# Exploring a nanobody interface with SdhE

The surface that this nanobody covers on the FAD assembly factor SdhE is made of helices and loops, with acidic side chains lying near a group of arginines.

Target sequence: MTGLILSSAELDPRRRRILFRCWHRGIREMDLILGQFAEAEIAQMDEATLDELERIMSEEDQDLVKYITGASPVPAHLQTPLFERIAACRPDFSPVTLEGLGRSE

Starting nanobody: DVQLVESGGGVVQPGGSLRLSCVASGYTDDIELMGWYRQAPGKEREKVAHINKFGHTNYADSAKGRFTISRDESKNTVYLQMNSLRPEDTAAYYCRARDEYNYRKYWGQGTLVTVSS

The predicted pose of the binder on its target:
């Protein structure tokens, strides 16, 4: 009863699928970087931002790690404010925090 | 299940060109990334080039300016045009795909490229 309209805890199908894909990259660093970023922000993203996030998510994960760590220069198509924010993200690798992933850090 | 079949490898002289093809078959609707890796004898397999479903490409430094990756969505085929080939390009070239739904990664059997005079 309570919270049906105001809870907003239930994400629409597109956002739920994107969030799932962010957490399941197959490289621990990318899981944490994309997963924690999306968990904190996806409810507020407009469709253009979701489109940009999906473009970033279509890259090879080992390449994304190199761009984020500075081991490779960021290609022009990823030089966007959204990618800059993702690259600045500092995920929490603590086991306790990983289990409580409903919180932005 | 996805199968990848490479073709187009062969023997070519330095400075020559080859075009590799990789045809994807099976359940291909969810493929989001395709590309090429290569492995020379005694070396680790390394990236050559990738193209995603949005058409964005990425090249290893060794490939930039000489190789071009492209995709024909209607045929589930990705190509690698290799120009100005050098002996150090000699390797087995492997096609790779990643689907977006379950993040499975698929490899082809490889096609051999030999660059020698």
């Amino acid at each position: 009863m309570t919270g049906l309209i105001l809870s907003s805890a239930e994400l629409d199908p597109r956002r739920r699928r994107i969030l799932f894909r962010c957490w399941h990259r197959g490289i621990r660093e990318m899981d944490l970087i994309l997963g924690q970023f999306a968990e904190a922000e996806i409810a507020q993203m407009d469709e253009a931002t979701l489109d940009e996030l999906e473009r970033i998510m279509s890259e090879e994960d080992q390449d994304l790690v190199k761009y984020i760590t500075g081991a490779s220069p960021v290609p022009a198509h990823l030089q966007t404010p959204l990618f800059e924010r993702i690259a600045a993200c500092r995920p929490d690798f603590s086991p306790v925090t990983l289990e409580g992933l409903g919180r932005s850090e | 299940d996805v199968q990848l079949v490479e073709s187009g490898g062969g023997v070519v002289q330095p400075g020559g060109s080859l075009r590799l093809s990789c045809v994807a078959s099976g359940y291909t609707d969810d493929i989001e990334l395709m590309g090429w890796y290569r492995q020379a004898p005694g070396k680790e397999r390394e990236k050559v080039a990738h193209i995603n479903k949005f058409g964005h490409t990425n090249y290893a430094d060794s490939a930039k300016g000489r190789f071009t990756i492209s995709r024909d969505e209607s045929k589930n085929t990705v190509y690698l045009q290799m120009n100005s080939l050098r002996p150090e390009d000699t390797a087995a070239y492997y096609c790779r795909a990643r689907d977006e739904y379950n993040y499975r990664k698929y490899w082809g059997q490889g096609t051999l490229v030999t660059v020698s005079s």

The site includes the target's helical R21, R55, S58, D63, Y67 and H77, and its loop residues R25, E59 and E60. Numbering is sequential along each chain rather than following an antibody scheme. Each mutant is compared with the parent, the best design so far. Every structure here, and every gain, loss or tie, is computed rather than measured.

## 1. F54Q

The binder's F54, in CDR2, rests against the target's R55 and S58. Can a polar glutamine take its place? The mutant ranks lower and has no reliable pose. A flat ring probably supports this contact in a way that a flexible amide cannot.

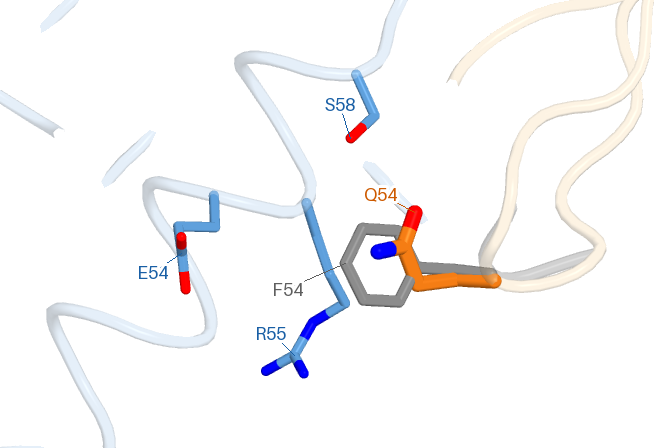
F54Q laid onto the parent's pose near target E54, R55 and S58, with the old side chain gray, the new one orange and target residues blue. In every panel, a dashed line is a polar contact in that particular model; the text goes by what most predictions agree on, which may be fewer bonds.

## 2. E32D

In CDR1, the binder's E32 forms a salt bridge with target R21. What happens when the acid is one carbon shorter? The modelled interface improves, and this mutant becomes the parent. D32 only grazes target M57 and S58, while in the binder's CDR3, E100 takes over the bridge to R21 and Y101 packs against that arginine. Binder R98 loses its bridge to target E60. The shorter acid may leave R21 free for better partners.

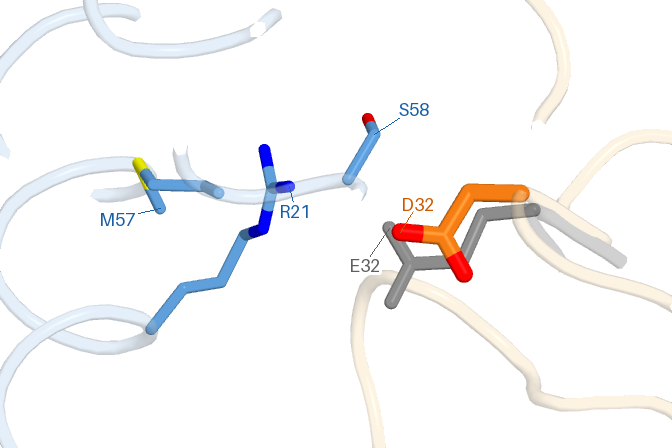
E32D with target R21, M57 and S58.

## 3. Y103F

The binder's Y103, in CDR3, packs against and hydrogen-bonds to target R25 and D61. Does it need its hydroxyl? The ranking is essentially unchanged, so the parent stays. F103 lacks those hydrogen bonds but lies against target R21, H24 and R25, suggesting that ring packing can make up for them.

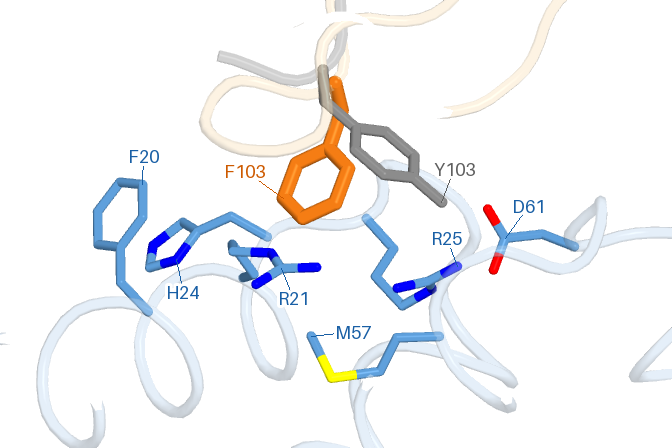
Y103F with target R21, H24, R25 and D61.

## 4. F54W

Would a larger ring suit the spot where binder F54 meets target R55 and S58? Tryptophan is predicted to bind worse. It still packs on R55 and now hydrogen-bonds to S58, but binder Y103 no longer packs on target D61. The extra bulk may alter how the nanobody sits.

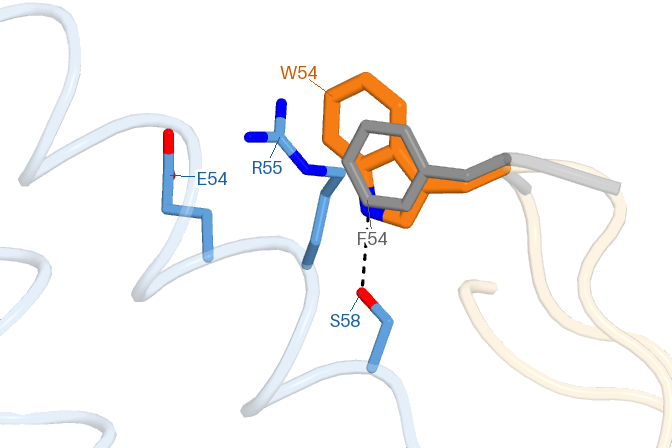
F54W with target E54, R55 and S58.

## 5. N102D

The binder's N102, in CDR3, has no consistent contact with the target. Does a negative charge here make a difference? The mutant ranks higher and is the new parent. D102 merely brushes target H24, but its neighbour Y103 gives up target D61 and packs on R21 and H24. An acid may help settle the loop against this basic patch.

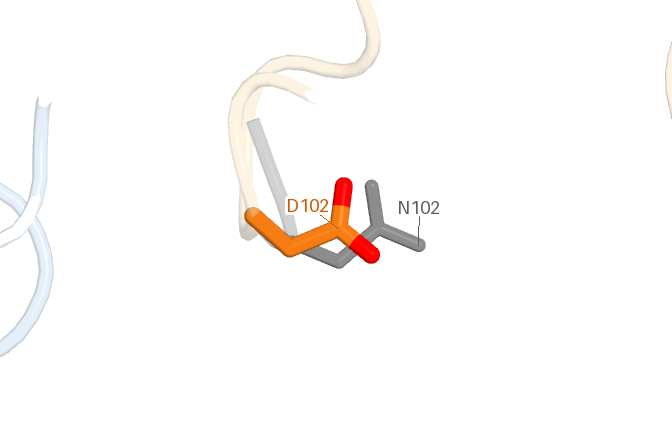
N102D, with no target residue close enough to be drawn.

## 6. K53I

The binder's K53, in CDR2, makes only glancing contact with target S58. How does a branched hydrophobic residue fare there? The modelled interface deteriorates sharply. I53 has no lasting target contact. Binder F54 gains packing on target E54, N58 loses packing on target D63, and E100 trades its backbone hydrogen bond to target R21 for packing. These shifts hardly explain so large a drop, though lysine's charge may suit the acidic surface.

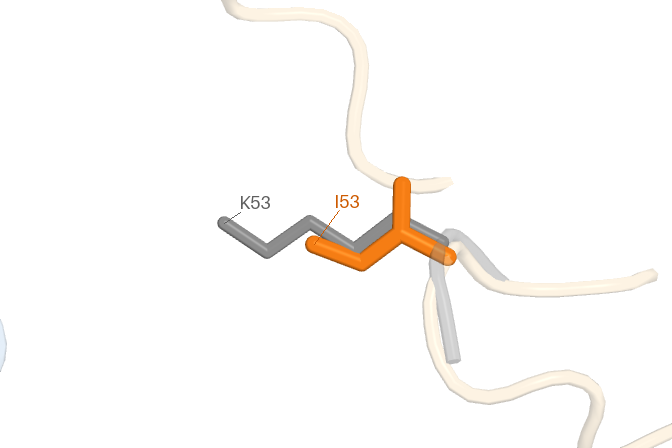
K53I, with the old binder laid onto the new pose and no target residue close enough to be drawn.

## 7. F54M

Methionine is hydrophobic but has no ring. Can it replace binder F54 against target R55 and S58? This mutant ranks far lower, and its placement on the target is uncertain. Hydrophobicity alone seems insufficient, perhaps because a flexible chain offers arginine no flat face.

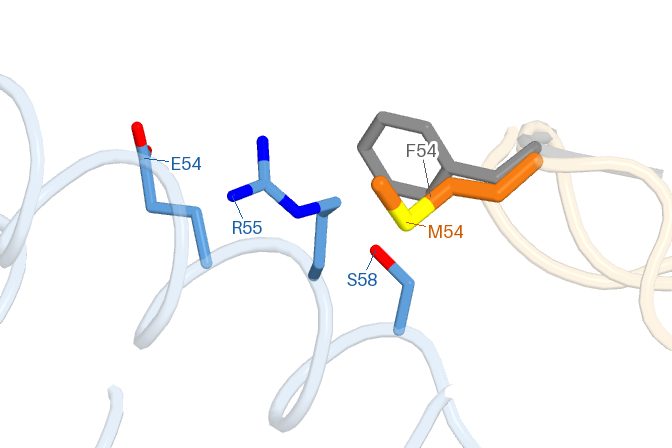
F54M laid onto the parent's pose near target E54, R55 and S58.

## 8. Y103Q

Binder Y103 now lies against target R21, H24 and R25 and hydrogen-bonds to R25. Could glutamine, another hydrogen-bonding residue, do that job? It is predicted to bind worse. Only the packing on R25 survives. Since phenylalanine is tolerated, the ring probably matters more than the polar tip.

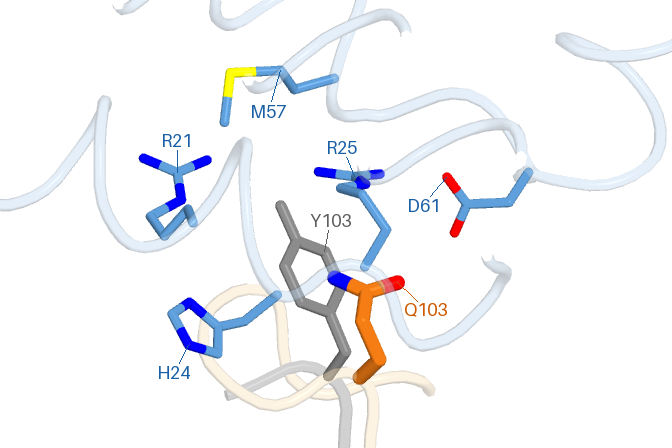
Y103Q with target R21, H24 and R25.

## 9. N58Y

In CDR2, the binder's N58 packs on target D63 and hydrogen-bonds to target Y67. What does tyrosine do in its place? The mutant ranks below the parent. Y58 scarcely reaches D63 and loses the bond to Y67, so it may be too bulky to take up a useful position.

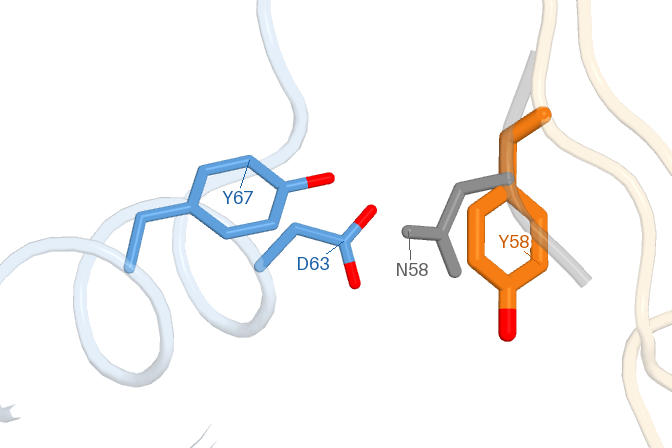
N58Y with target D63 and Y67.

## 10. N52Q

The binder's N52, also in CDR2, packs on target S58 and hydrogen-bonds to target E59. Does the same amide work on a longer side chain? Predicted binding is much worse, and no dependable pose emerges. The added carbon probably carries the amide beyond where it fits.

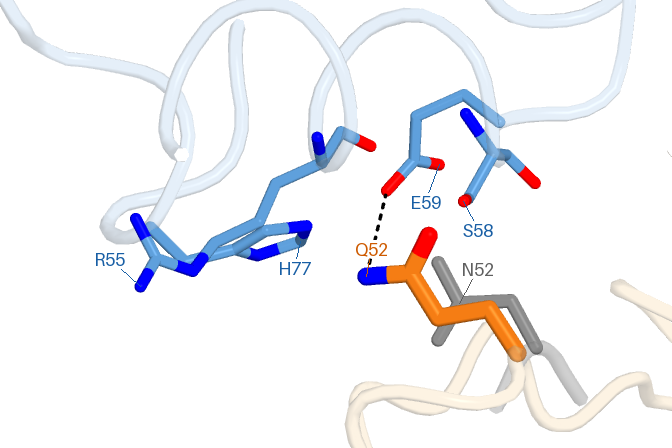
N52Q with target R55, S58, E59 and H77.

## 11. N52T

Threonine is short, polar and branched. Can it stand in for binder N52 beside target S58 and E59? The modelled interface deteriorates. T52 packs on both but loses the hydrogen bond to E59, and binder N58 comes away from target D63. Binder L33 and H50 gain contacts with E59, and Y37 with target E60, yet these apparently cannot replace a well-placed amide.

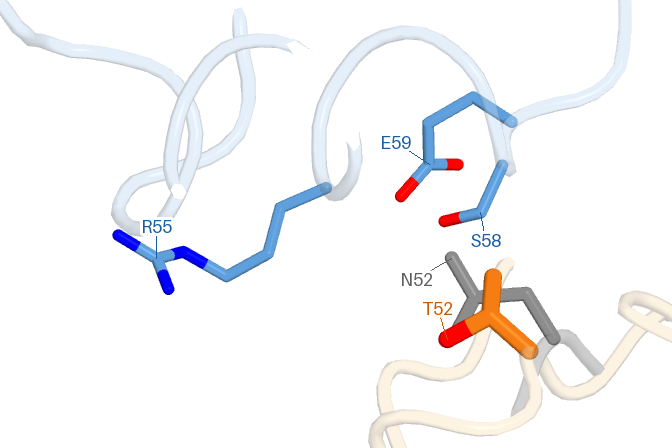
N52T with target R55, S58 and E59.

## 12. L33Y

The binder's L33, in CDR1, sits against target E60. What comes of putting an aromatic ring there? The mutant ranks much lower. Y33 still packs on E60, but binder R98 loses its hydrogen bond to the backbone of target S58. The larger side chain may crowd that arginine.

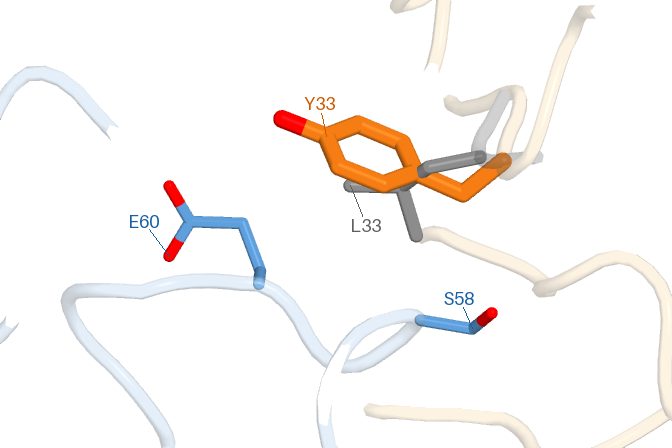
L33Y with target S58 and E60.

## 13. F54L

Leucine is more compact than methionine. Does it suit the contact that binder F54 makes with target R55 and S58? It is predicted to bind far worse, with no trustworthy pose. Of the replacements tried, only tryptophan keeps a defined pose, which points to a need for an aromatic ring, ideally of phenylalanine's size.

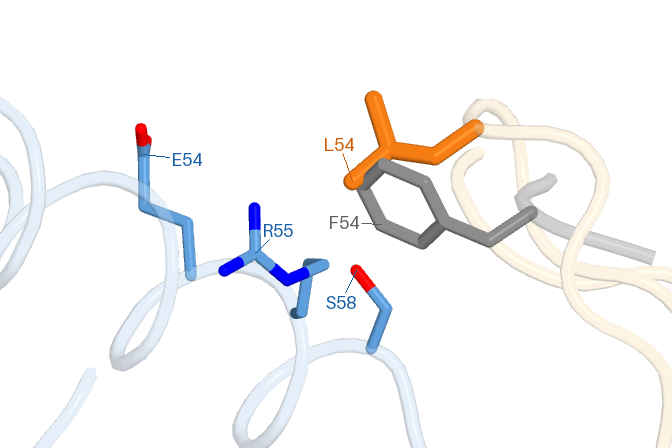
F54L with target E54, R55 and S58.

## 14. N52D

Aspartate has nearly the shape of binder N52, which touches target S58 and bonds to E59. Is shape enough? The modelled interface deteriorates greatly. D52 packs on and hydrogen-bonds to S58, but puts a negative charge beside E59. Among other shifts, binder R98 swaps its salt bridge from target D61 to E60, and binder E100 gains one with target R17. Repulsion is the likely cost, and the variants together suggest that a short, neutral amide fits best.

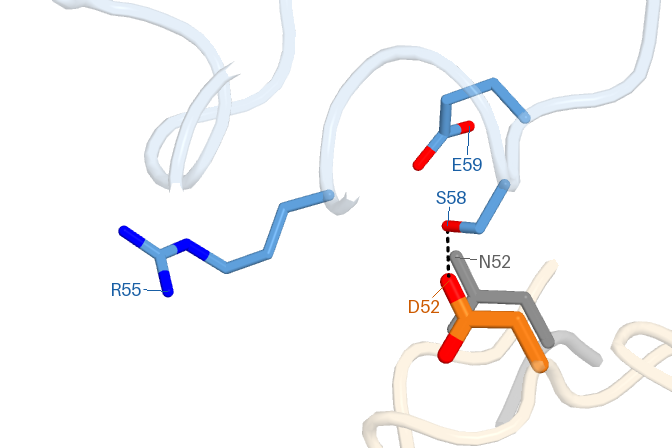
N52D with target R55, S58 and E59.

## 15. N58S

What if binder N58, which packs on target D63 and bonds to Y67, shrinks to serine? Binding is predicted to be better, and the mutant becomes the parent. The serine gives up Y67 and hydrogen-bonds to D63. A small hydroxyl donor seems to meet this carboxylate more readily than asparagine or bulky tyrosine does.

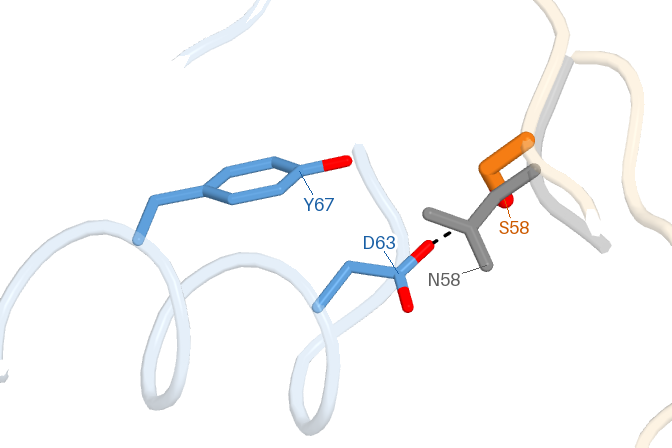
N58S with target D63 and Y67.

## 16. R96K

The binder's R96, in CDR3, forms a salt bridge with target E60. Is lysine an equivalent? The mutant ranks about level with the parent, which is kept. K96 only skims E60, so either the bridge contributes little or a nearby positive charge suffices.

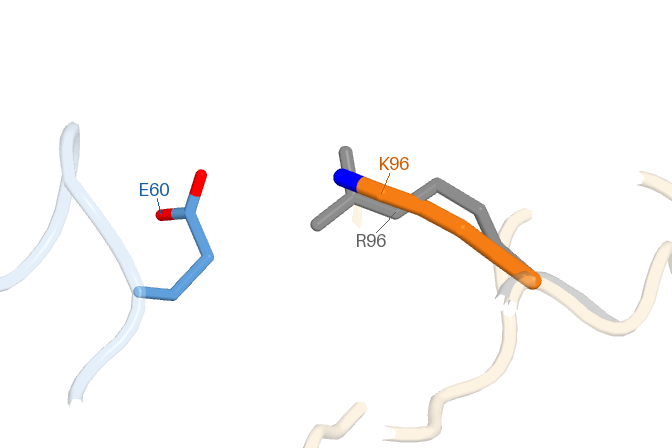
R96K with target E60.

## 17. R98P

In CDR3, binder R98 hydrogen-bonds to the backbone of target M57, S58 and E59 and forms a salt bridge with D61, while lying near the like-charged R25. How does proline compare? It ranks far lower. P98 holds no steady contact, and the pose shifts. Binder D32 gains a bridge to target R21 and D102 packs on target F20, while E100 and Y101 lose their bridge and packing with R21, and Y103 its bond to target R25. R98 probably anchors the loop, although proline may also distort the backbone.

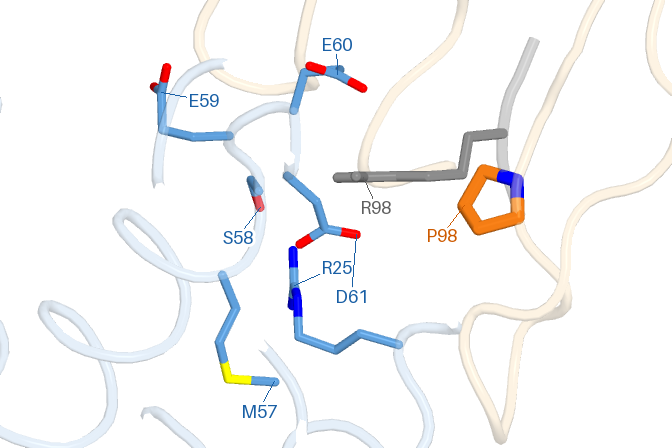
R98P with target R25, M57, S58, E59, E60 and D61.

## 18. H56L

The binder's H56, in CDR2, packs on target H77. Can leucine provide that packing? The mutant is predicted to bind much worse. L56 still touches H77, so the contacts leave the drop unexplained. Histidine's flat shape or polarity may matter.

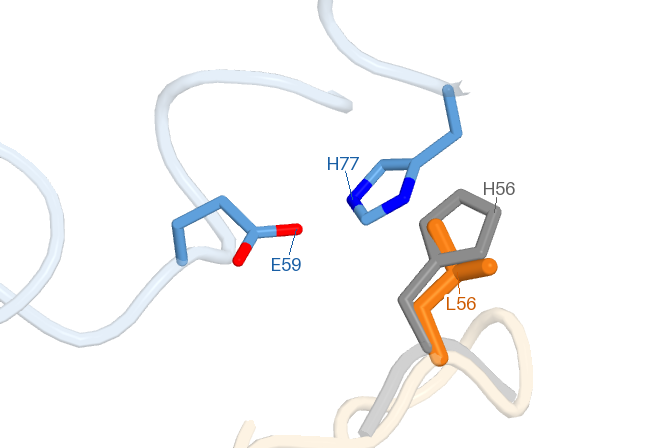
H56L with target E59 and H77.

## 19. L33S

What happens if binder L33, lying against target E60, becomes a small serine? The modelled interface is about as good as before, and the parent is retained. S33 just grazes target S58. Binder D32 and Y37 gain hydrogen bonds to target S58 and E60 respectively, while binder N52 and Y103 lose theirs to target E59 and R25, and Y101 leaves target R21. The changes may cancel out, and this position seems to tolerate lost bulk better than added bulk.

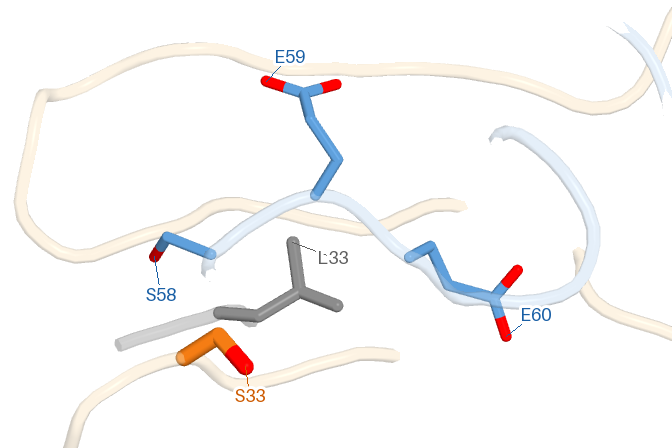
L33S with target S58, E59 and E60.

## What the predictions favor

The best design carries E32D/N102D/N58S. It ranks far above the starting nanobody, and its interface is predicted with confidence.

Final sequence: DVQLVESGGGVVQPGGSLRLSCVASGYTDDIDLMGWYRQAPGKEREKVAHINKFGHTSYADSAKGRFTISRDESKNTVYLQMNSLRPEDTAAYYCRARDEYDYRKYWGQGTLVTVSS

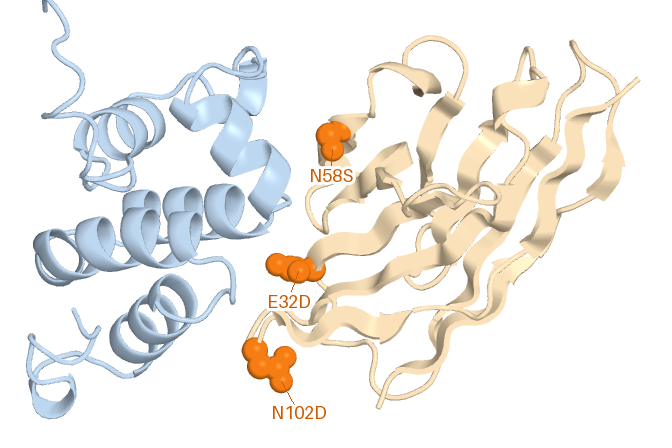
The final complex, with the target pale blue, the binder pale orange and the side chains that differ from the start as orange spheres.

Around the target's stretch from R55 to D61, the predictions favor a binder with arginine at 98 to hold the backbone and D61, phenylalanine at 54 against R55 and S58, and asparagine at 52 to bond with E59. They also favor keeping binder K53 and H56, for less clear reasons. Target E60 is met by binder L33, H50 and R96, with serine tolerated at 33 and lysine at 96. Target D63 pairs with the binder's framework K47 and a small hydrogen-bond donor at binder position 58.

On the basic patch around target R21 and R25, the models favor the binder's E100 and Y101 with an aromatic ring at 103, helped indirectly by aspartates at 32 and 102.

In the binder, the predictions argue against added bulk at 33 or 58, anything but phenylalanine among the residues tried at 54, a longer, branched or acidic residue at 52, isoleucine at 53, leucine at 56, proline at 98 and loss of the ring at 103.